# Side-chain preferences of a nanobody against a HEPN domain-containing protein

A largely helical protein surface that mixes hydrocarbon side chains with polar and charged ones poses a double problem: a binder must cover the nonpolar groups without stripping water from polar groups that it cannot pair. Here that surface belongs to a HEPN domain-containing protein from Bacillota, and the binder is a nanobody (VHH). Every structure and binding effect described below is predicted by computation, not measured.

Target sequence: MNPQAKEWLDQSEYDLDTAKSLYRTRRYIYAIFMCHLAIEKALKALVVEQTDKAPPKTHNLINLIKLGNAVLTDEQTKFVSRLSLAGVVTRYPGELKQAIDEYPRHVTREYLNRTKEVVKCLKHQIG

Starting nanobody: EVQLVESGGGVVQPGGSLRLSCAASGFTFDDTIMSWVRQAPGKGPEWVSSIINFGDLSLYADSVKGRFTISRDNSKNTLYLQMNSLRPEDTALYYCARDAGFGFENYYDYSSQGTLVTVSS

In silico complex, binder last:
């Protein structure tokens, strides 16, 4: 394993632990933000492993999936896309009530569980 | 080279309709979240709507919900905004943008020049 890829993976796992903590303290939209970062860093680890180069500075998860030749199920890929869209609602201060209503506890728990499985799947592809 | 070219703006009376188009080239369109943003005279940019790369999930600003519909045709690399029941407060420069992702200071890494929509009686 490329040492830089391992560093990205270690940071991905740290972000996932942070997401779990935010979920437990009912900070759901920020737990989802940390899910995004966890997958982003796992994907960047895969790109480093595939290319031996620093990953691009993009936050586009679908682009990173393609760059790293990540193998995900269709369901996992659709989940990653939906996770990416959640970030739009968190950018607008006047939309806080809407963001809280769209990401209640059970939705956030589902996103967290799916994020754990995607990160695990990506980690196994880095070897 | 990334290019976003929009069209379909114009002058319309209140209650009228317009359809904006945004043609994309120079990047893989179906990898991206795309957005419409508007800027009224003398005001800052206001997010209008976004659509995921697959086209089956969209978000709207509360001010346009039920009146505007975002869509995309990935086979034509084109983003659309159908604007119905237009109001004078919808008057703005409308531009399409490629979304840069979560929580970053620059929300859009590329944007078009804009097309003017004027709603007046």
């Amino acid at each position: 394993m490329n040492p830089q890829a391992k560093e990205w993976l270690d940071q991905s796992e740290y972000d996932l632990d942070t997401a779990k903590s935010l979920y437990r303290t009912r900070r759901y939209i920020y737990a989802i933000f940390m899910c995004h970062l966890a997958i982003e860093k796992a994907l960047k680890a895969l790109v480093v492993e595939q290319t031996d180069k620093a990953p691009p500075k993009t936050h586009n998860l679908i682009n990173l999936i393609k760059l790293g030749n990540a193998v995900l199920t269709d369901e996992q890929t659709k989940f990653v896309s939906r996770l990416s869209l959640a970030g739009v609602v968190t950018r607008y201060p006047g939309e806080l009530k809407q963001a809280i209503d769209e990401y209640p506890r059970h939705v956030t728990r589902e996103y967290l569980n799916r994020t754990k499985e995607v990160v695990k799947c990506l980690k196994h592809q880095i070897g | 080279e990334v290019q976003l070219v929009e069209s379909g703006g114009g002058v319309v009376q209140p209650g009228g309709s317009l359809r904006l188009s945004c043609a994309a080239s120079g990047f893989t369109f179906d990898d991206t979240i795309m957005s419409w943003v508007r800027q009224a005279p003398g005001k800052g940019p206001e997010w209008v709507s976004s659509i995921i790369n697959f086209g089956d999930l969209s978000l709207y600003a509360d001010s346009v919900k039920g009146r505007f519909t975002i869509s995309r045709d990935n086979s034509k690399n084109t983003l659309y905004l159908q604007m119905n029941s237009l109001r004078p407060e919808d008057t703005a420069l409308y531009y399409c943008a490629r979304d840069a992702g979560f929580g970053f200071e620059n929300y859009y890494d590329y944007s078009s020049q804009g097309t003017l929509v004027t709603v007046s009686s």

Numbering is sequential along each chain and follows no antibody scheme. All edits are in the binder, mostly in its complementarity-determining regions (CDRs). Each candidate is compared with the parent, the best design so far.

## Thr32Leu and Phe102Ile

Thr32Leu in CDR1 and Phe102Ile in CDR3 introduce aliphatic side chains. The starting design has no reliable pose, so neither old residue has assignable contacts. The pair is predicted to be neutral and is not kept. The candidate's placement is also uncertain, leaving no contacts to interpret.

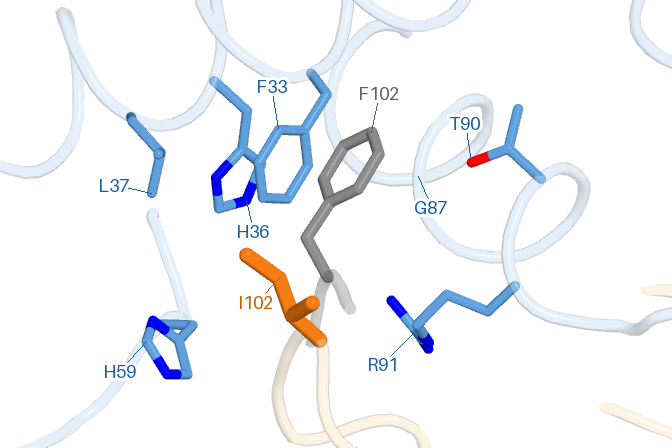
Phe102Ile near target Phe33, His36, Leu37 and His59, with the old side chain gray, the new one orange and target residues blue. Throughout, dashed lines are the polar contacts of just the one model drawn; the discussion ignores those that don't recur across predictions.

## Ser50Tyr

Ser50Tyr places a large aromatic ring at the edge of CDR2, where the serine's partners are undefined. The edit is predicted to be deleterious, and the parent stands. The candidate does not dock convincingly either, so the cause is unclear.

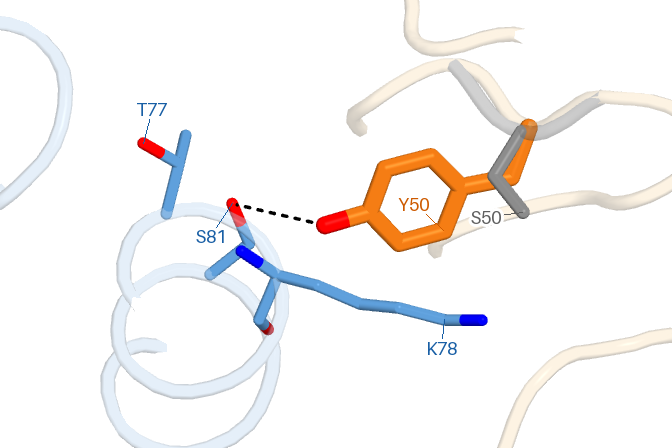
Ser50Tyr near target Thr77, Lys78 and Ser81, with the old binder laid onto the new pose.

## Ser50Arg and Phe102Tyr

Ser50Arg adds a long cationic side chain and Phe102Tyr a ring hydroxyl, again at positions without known contacts. Together they are predicted to be deleterious and are dropped. No trustworthy pose emerges, and neither edit can be singled out.

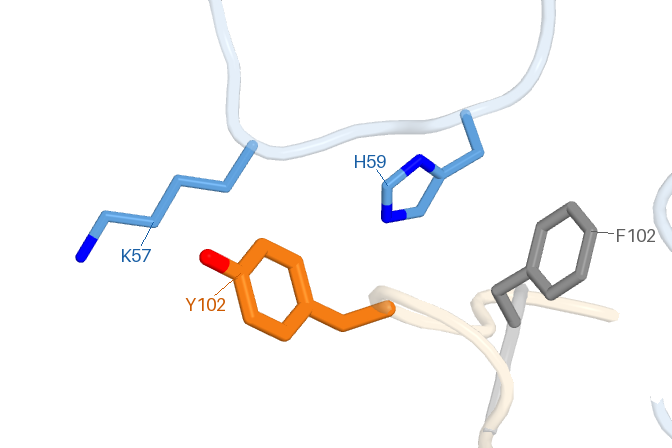
Phe102Tyr near target Lys57 and His59, with the old binder superimposed on the new pose.

## Thr32Tyr

Thr32Tyr replaces the short CDR1 threonine, whose contacts are unresolved, with a phenol. This edit is predicted to be strongly beneficial, and the candidate becomes the parent. The complex now has a defined pose, in which Tyr32 hydrogen-bonds to target Asn63. Tyrosine plausibly combines a reach that threonine lacks with a polar tip that leucine lacks.

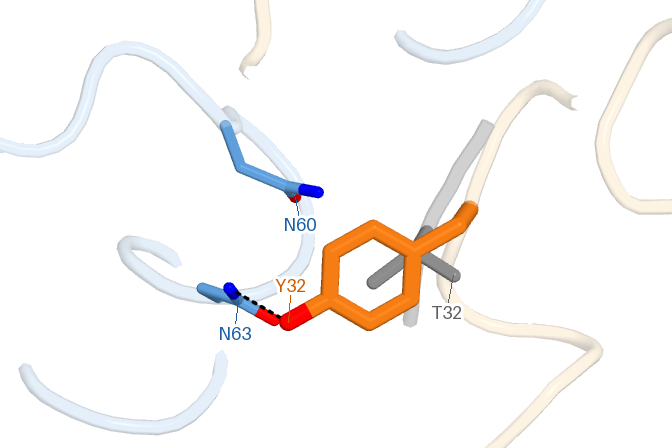
Thr32Tyr with target Asn60 and Asn63.

## Tyr32Asp and Tyr108Phe

Tyr32Asp and Tyr108Phe alter tyrosines that hydrogen-bond to target Asn63 and Tyr92, respectively. The combination is predicted to be deleterious, so both tyrosines stay. Asp32 bonds to target Asn60 instead, while Phe108 in CDR3 only rests against target Tyr92. Losing the original bonds may outweigh new packing by binder Ser50 and Phe102.

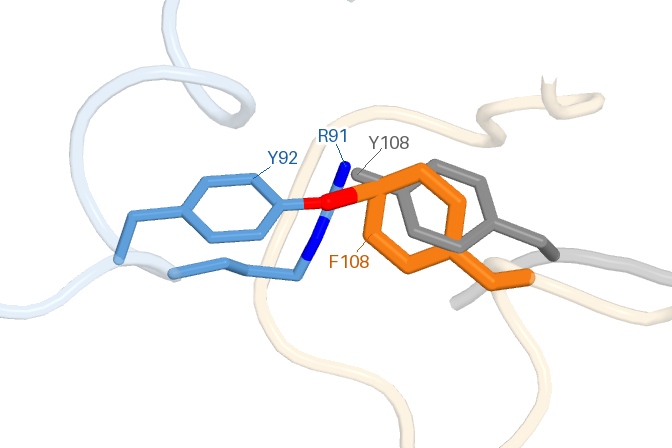
Tyr108Phe beside target Arg91 and Tyr92.

## Ser50Tyr and Phe104Met

Ser50Tyr enlarges a residue that grazes target Leu85 and Val88, and Phe104Met removes a CDR3 ring lying against target Phe33. The candidate is predicted to be strongly deleterious and is set aside. Its pose is no longer dependable. Crowding at binder position 50 would fit the earlier result for Ser50Tyr alone, although the missing ring may also matter.

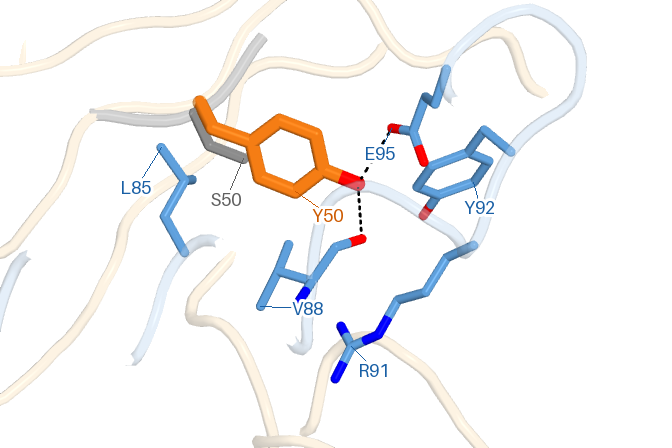
Ser50Tyr among target Leu85, Val88, Arg91 and Tyr92.

## Ile52Asp and Asn53His

In CDR2, Ile52Asp changes a residue packed against target Ser81, Arg82 and Leu85, and Asn53His one that only brushes target Ile62 and Ser81. Predicted to be beneficial, both edits are carried forward. Each new residue hydrogen-bonds to target Ser81, His53 also packs against target Ile62, and binder Asp56 gains a salt bridge to target Lys78. Better polar pairing is a likely reason, but the two contributions cannot be separated.

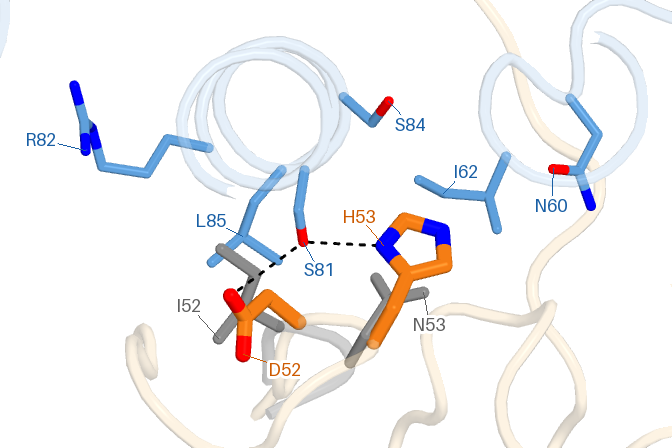
Ile52Asp and Asn53His with target Ile62, Ser81, Arg82 and Leu85.

## Ser50Gly

Ser50Gly deletes a side chain that now sits against target Val88. The deletion is predicted to be deleterious, and serine remains. Gly50 scarcely reaches target Leu85, and binder Phe54, Phe104 and Asn106 each lose some packing. Taken with the tyrosine results, this suggests a space suited to a small side chain.

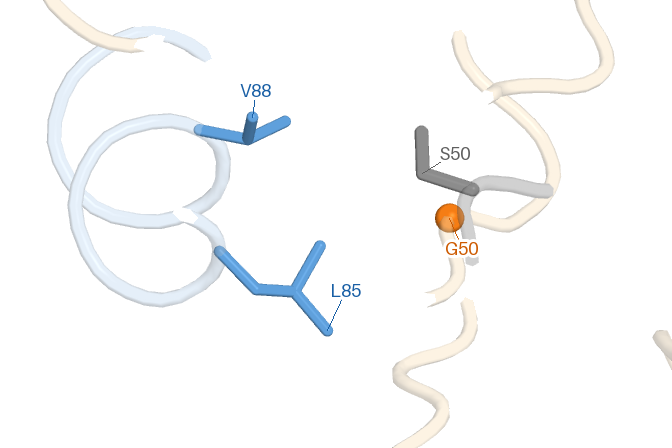
Ser50Gly next to target Leu85 and Val88.

## Asp30Gln and Phe54Tyr

Asp30Gln neutralizes a CDR1 residue salt-bridged to target Lys66, while Phe54Tyr modifies a CDR2 ring touching target Ile62, Thr77, Lys78 and Ser81. The net effect is predicted to be neutral, leaving the parent unchanged. Gln30 has no stable partner, and Tyr54 keeps the ring's contacts except target Ile62. New contacts from binder Asp31 and Tyr107 may offset the losses.

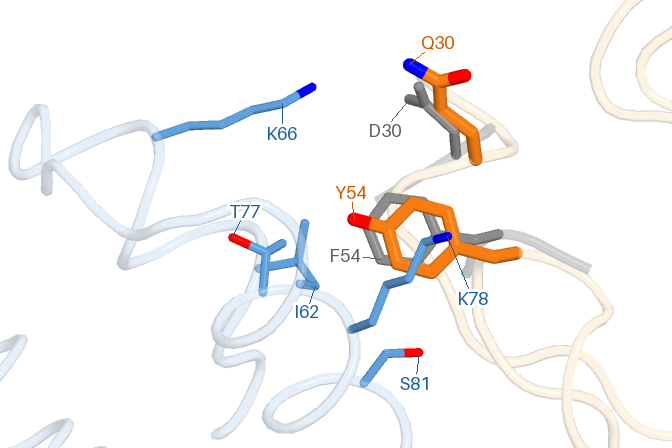
Asp30Gln and Phe54Tyr with target Ile62, Lys66, Thr77, Lys78 and Ser81.

## His53Thr

His53Thr shortens a residue that packs against target Ile62 and Ser81 and hydrogen-bonds to the latter. It is predicted to be deleterious and is not adopted. Thr53 preserves the hydrogen bonds but not the packing, and binder Phe54 also loses target Ile62. Hydrogen bonding alone therefore seems insufficient here.

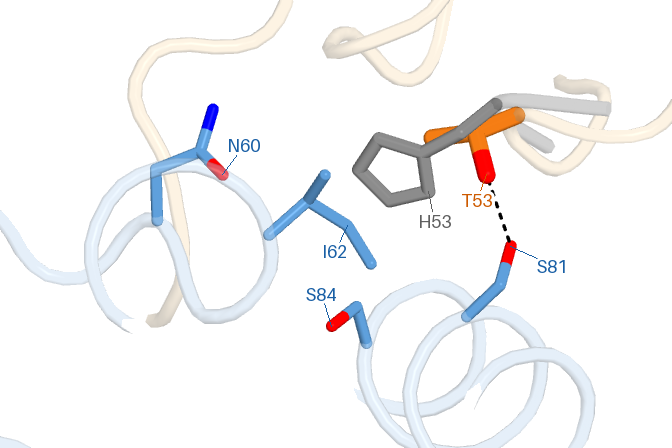
His53Thr near target Asn60, Ile62, Ser81 and Ser84.

## Leu57Ser

Leu57Ser puts a small polar residue in place of a CDR2 leucine that leans on target Arg82 and Leu85. The change is predicted to be beneficial and enters the parent. Ser57 retains only the contact with target Arg82, so the contacts do not explain the gain. Serine may simply be easier to accommodate beside a charged group.

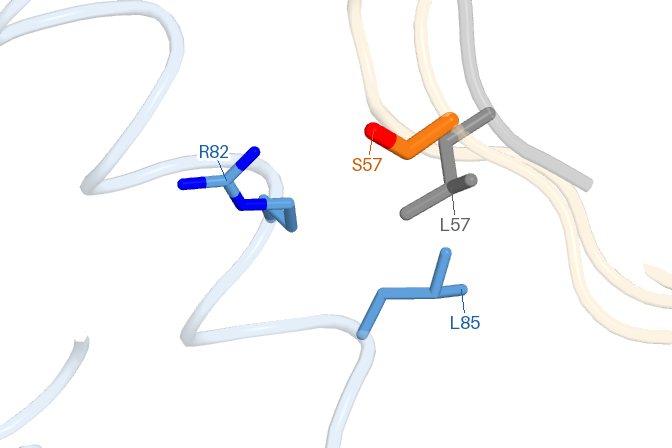
Leu57Ser beside target Arg82 and Leu85.

## Ile51Met

Ile51Met makes a CDR2 side chain more flexible where it has only marginal contact with target Leu85. The edit is predicted to be neutral, and isoleucine stays. Met51 is just as peripheral, which probably accounts for the result, although binder Asn106 gains a hydrogen bond to target Tyr92.

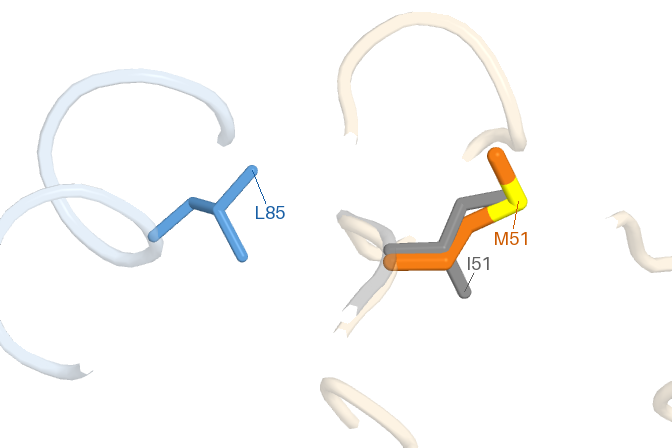
Ile51Met near target Leu85.

## Leu59Ile and Phe102Leu

Leu59Ile reshapes a residue just beyond CDR2 that touches target Leu85. Phe102Leu removes a ring set against target Phe33, His36, Leu37 and His59. Jointly they are predicted to be deleterious, and neither is retained. Ile59 extends to target Val88 and Val89, but Leu102 keeps only target His59. Lost aromatic packing is the likelier cause, though it is not isolated.

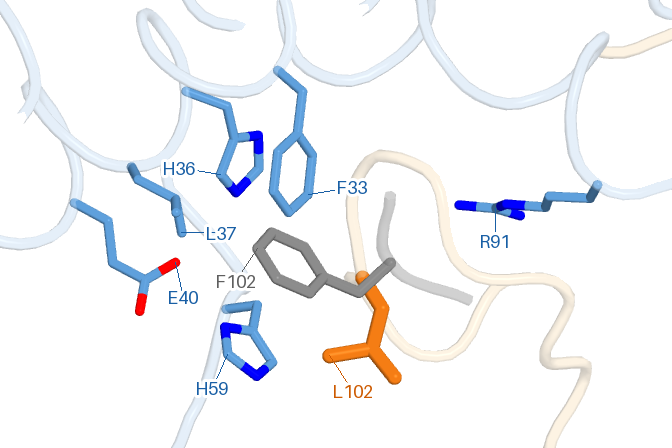
Phe102Leu among target Phe33, His36, Leu37 and His59.

## His53Asn and Gly103Phe

His53Asn restores the starting residue at a position engaging target Ile62 and Ser81. Gly103Phe adds a ring where CDR3 merely skims target Phe33, Gly87, Thr90 and Arg91. This pair is predicted to be beneficial and defines the new parent. Asn53 keeps the histidine's contacts, while Phe103 packs against target Ile32, Phe33, His36, Ala86 and Gly87. Binder Phe102 and Phe104 also gain backbone hydrogen bonds. Filling a largely nonpolar space probably helps, although neither edit is tested alone.

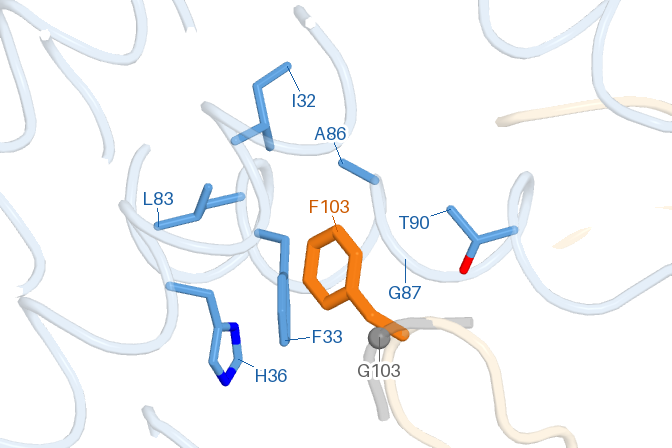
Gly103Phe with target Ile32, Phe33, His36, Ala86 and Gly87.

## Phe54Glu

Phe54Glu substitutes a carboxylate for the ring spanning target Ile62, Thr77, Lys78 and Ser81. The substitution is predicted to be deleterious, so phenylalanine remains. Glu54 hardly meets target Ser81 and forms no salt bridge with target Lys78, while binder Asn53 and Ser57 lose contacts. This patch appears to favor a broad ring over a complementary charge.

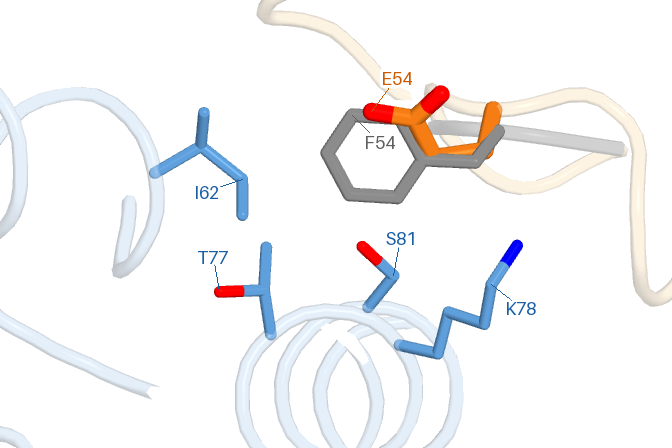
Phe54Glu near target Ile62, Thr77, Lys78 and Ser81.

## Asp99Glu and Phe103Gln

Asp99Glu lengthens a CDR3 acid salt-bridged to target Arg91, and Phe103Gln replaces the ring lying against target Ile32, Phe33, His36, Ala86 and Gly87. The two are predicted to be deleterious and are discarded. Glu99 keeps the bridge and adds a hydrogen bond to target Tyr92. Gln103 touches target His59 and makes a backbone hydrogen bond with target Thr90, but vacates the ring's site, which is probably the main cost.

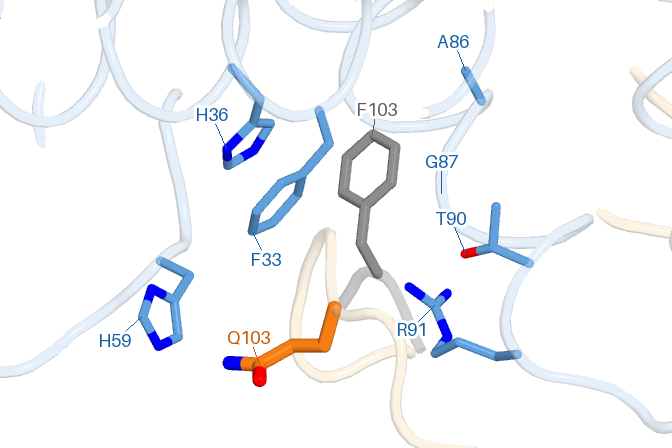
Phe103Gln with target Phe33, His36, His59 and Thr90.

## Ser50Tyr and Asp52Thr

Ser50Tyr enlarges the residue facing target Val88, and Asp52Thr removes a charge beside target Ser81 and Leu85. The result is predicted to be strongly deleterious, and the parent holds. Tyr50 contacts target Leu85 and Val88, Thr52 loses target Ser81, and the binder's framework Trp47 loses target Val88. The tyrosine may displace its neighbors, consistent with its other appearances, though Thr52 may share the responsibility.

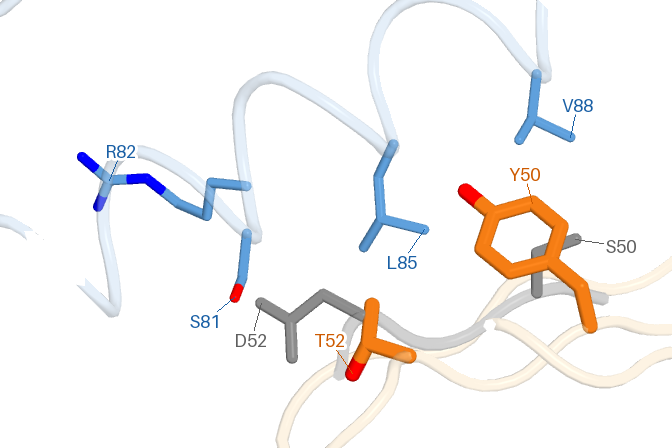
Ser50Tyr and Asp52Thr with target Ser81, Arg82, Leu85 and Val88.

## Ser57Phe and Phe103Pro

Ser57Phe adds bulk against target Arg82, while Phe103Pro replaces the ring that reaches from target Ile32 and His36 to Ala86 and Gly87. These edits are predicted to be deleterious and are not kept. Phe57 gains no new partner, and Pro103 touches only target Phe33 and Gly87. Binder Gly101 loses its backbone hydrogen bond to target Arg91. Reduced packing and a constrained loop are plausible causes, as is renewed bulk at binder position 57.

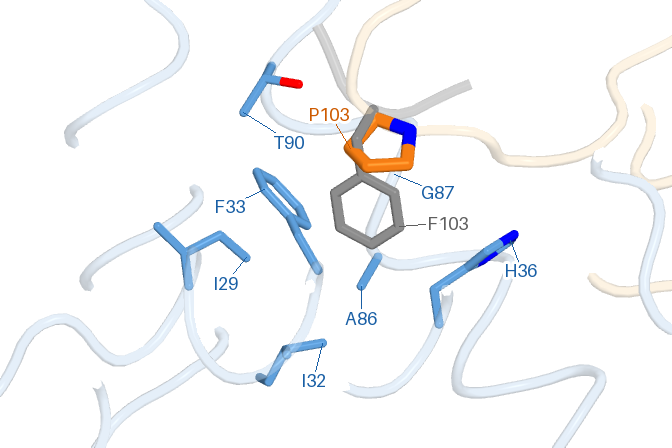
Phe103Pro among target Ile32, Phe33, His36, Ala86 and Gly87.

## The resulting design

The best design carries Thr32Tyr, Ile52Asp, Leu57Ser and Gly103Phe, with position 53 back at asparagine. Relative to the start, this set is predicted to be strongly beneficial, and the interface is modelled with confidence.

Final nanobody: EVQLVESGGGVVQPGGSLRLSCAASGFTFDDYIMSWVRQAPGKGPEWVSSIDNFGDSSLYADSVKGRFTISRDNSKNTLYLQMNSLRPEDTALYYCARDAGFFFENYYDYSSQGTLVTVSS

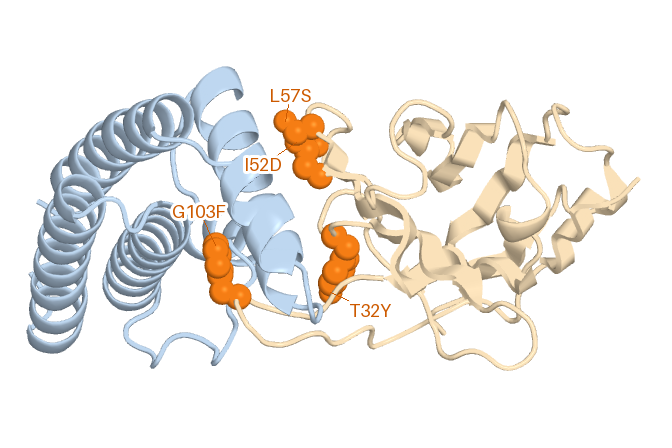
The whole final complex, with the target pale blue, the binder pale orange and side chains that differ from the start as orange spheres.

## What this target wants from a binder

The predictions favor an aromatic CDR3. Binder Phe102, Phe103 and Phe104 surround target Phe33 and cover its neighbors, with backbone hydrogen bonds to target Thr90 and Arg91. A ring is also favored at binder position 54, against target Thr77, Lys78 and Ser81. Tyrosine is the preferred residue at binder position 32, although its bond to target Asn63 is not evident in the final model.

Around these rings, the models favor modest polar side chains on the binder: serine at 50 and 57, aspartate at 52, and asparagine or histidine at 53, which both pack against and hydrogen-bond to target Ser81. Binder Trp47 and Leu59 cover target Val88, and binder Asn106 and Tyr108 hydrogen-bond to target Tyr92. Salt bridges join binder Asp30 and Asp31 to target Lys66, binder Asp99 to target Arg91, and binder Lys65 to target Glu102, though the Asp30 bridge appears dispensable.

The predictions disfavor bulk or glycine at binder position 50, threonine at 53 and glutamate at 54. On the evidence of paired edits, they also argue against removing the rings at 102 to 104 once the pose is defined.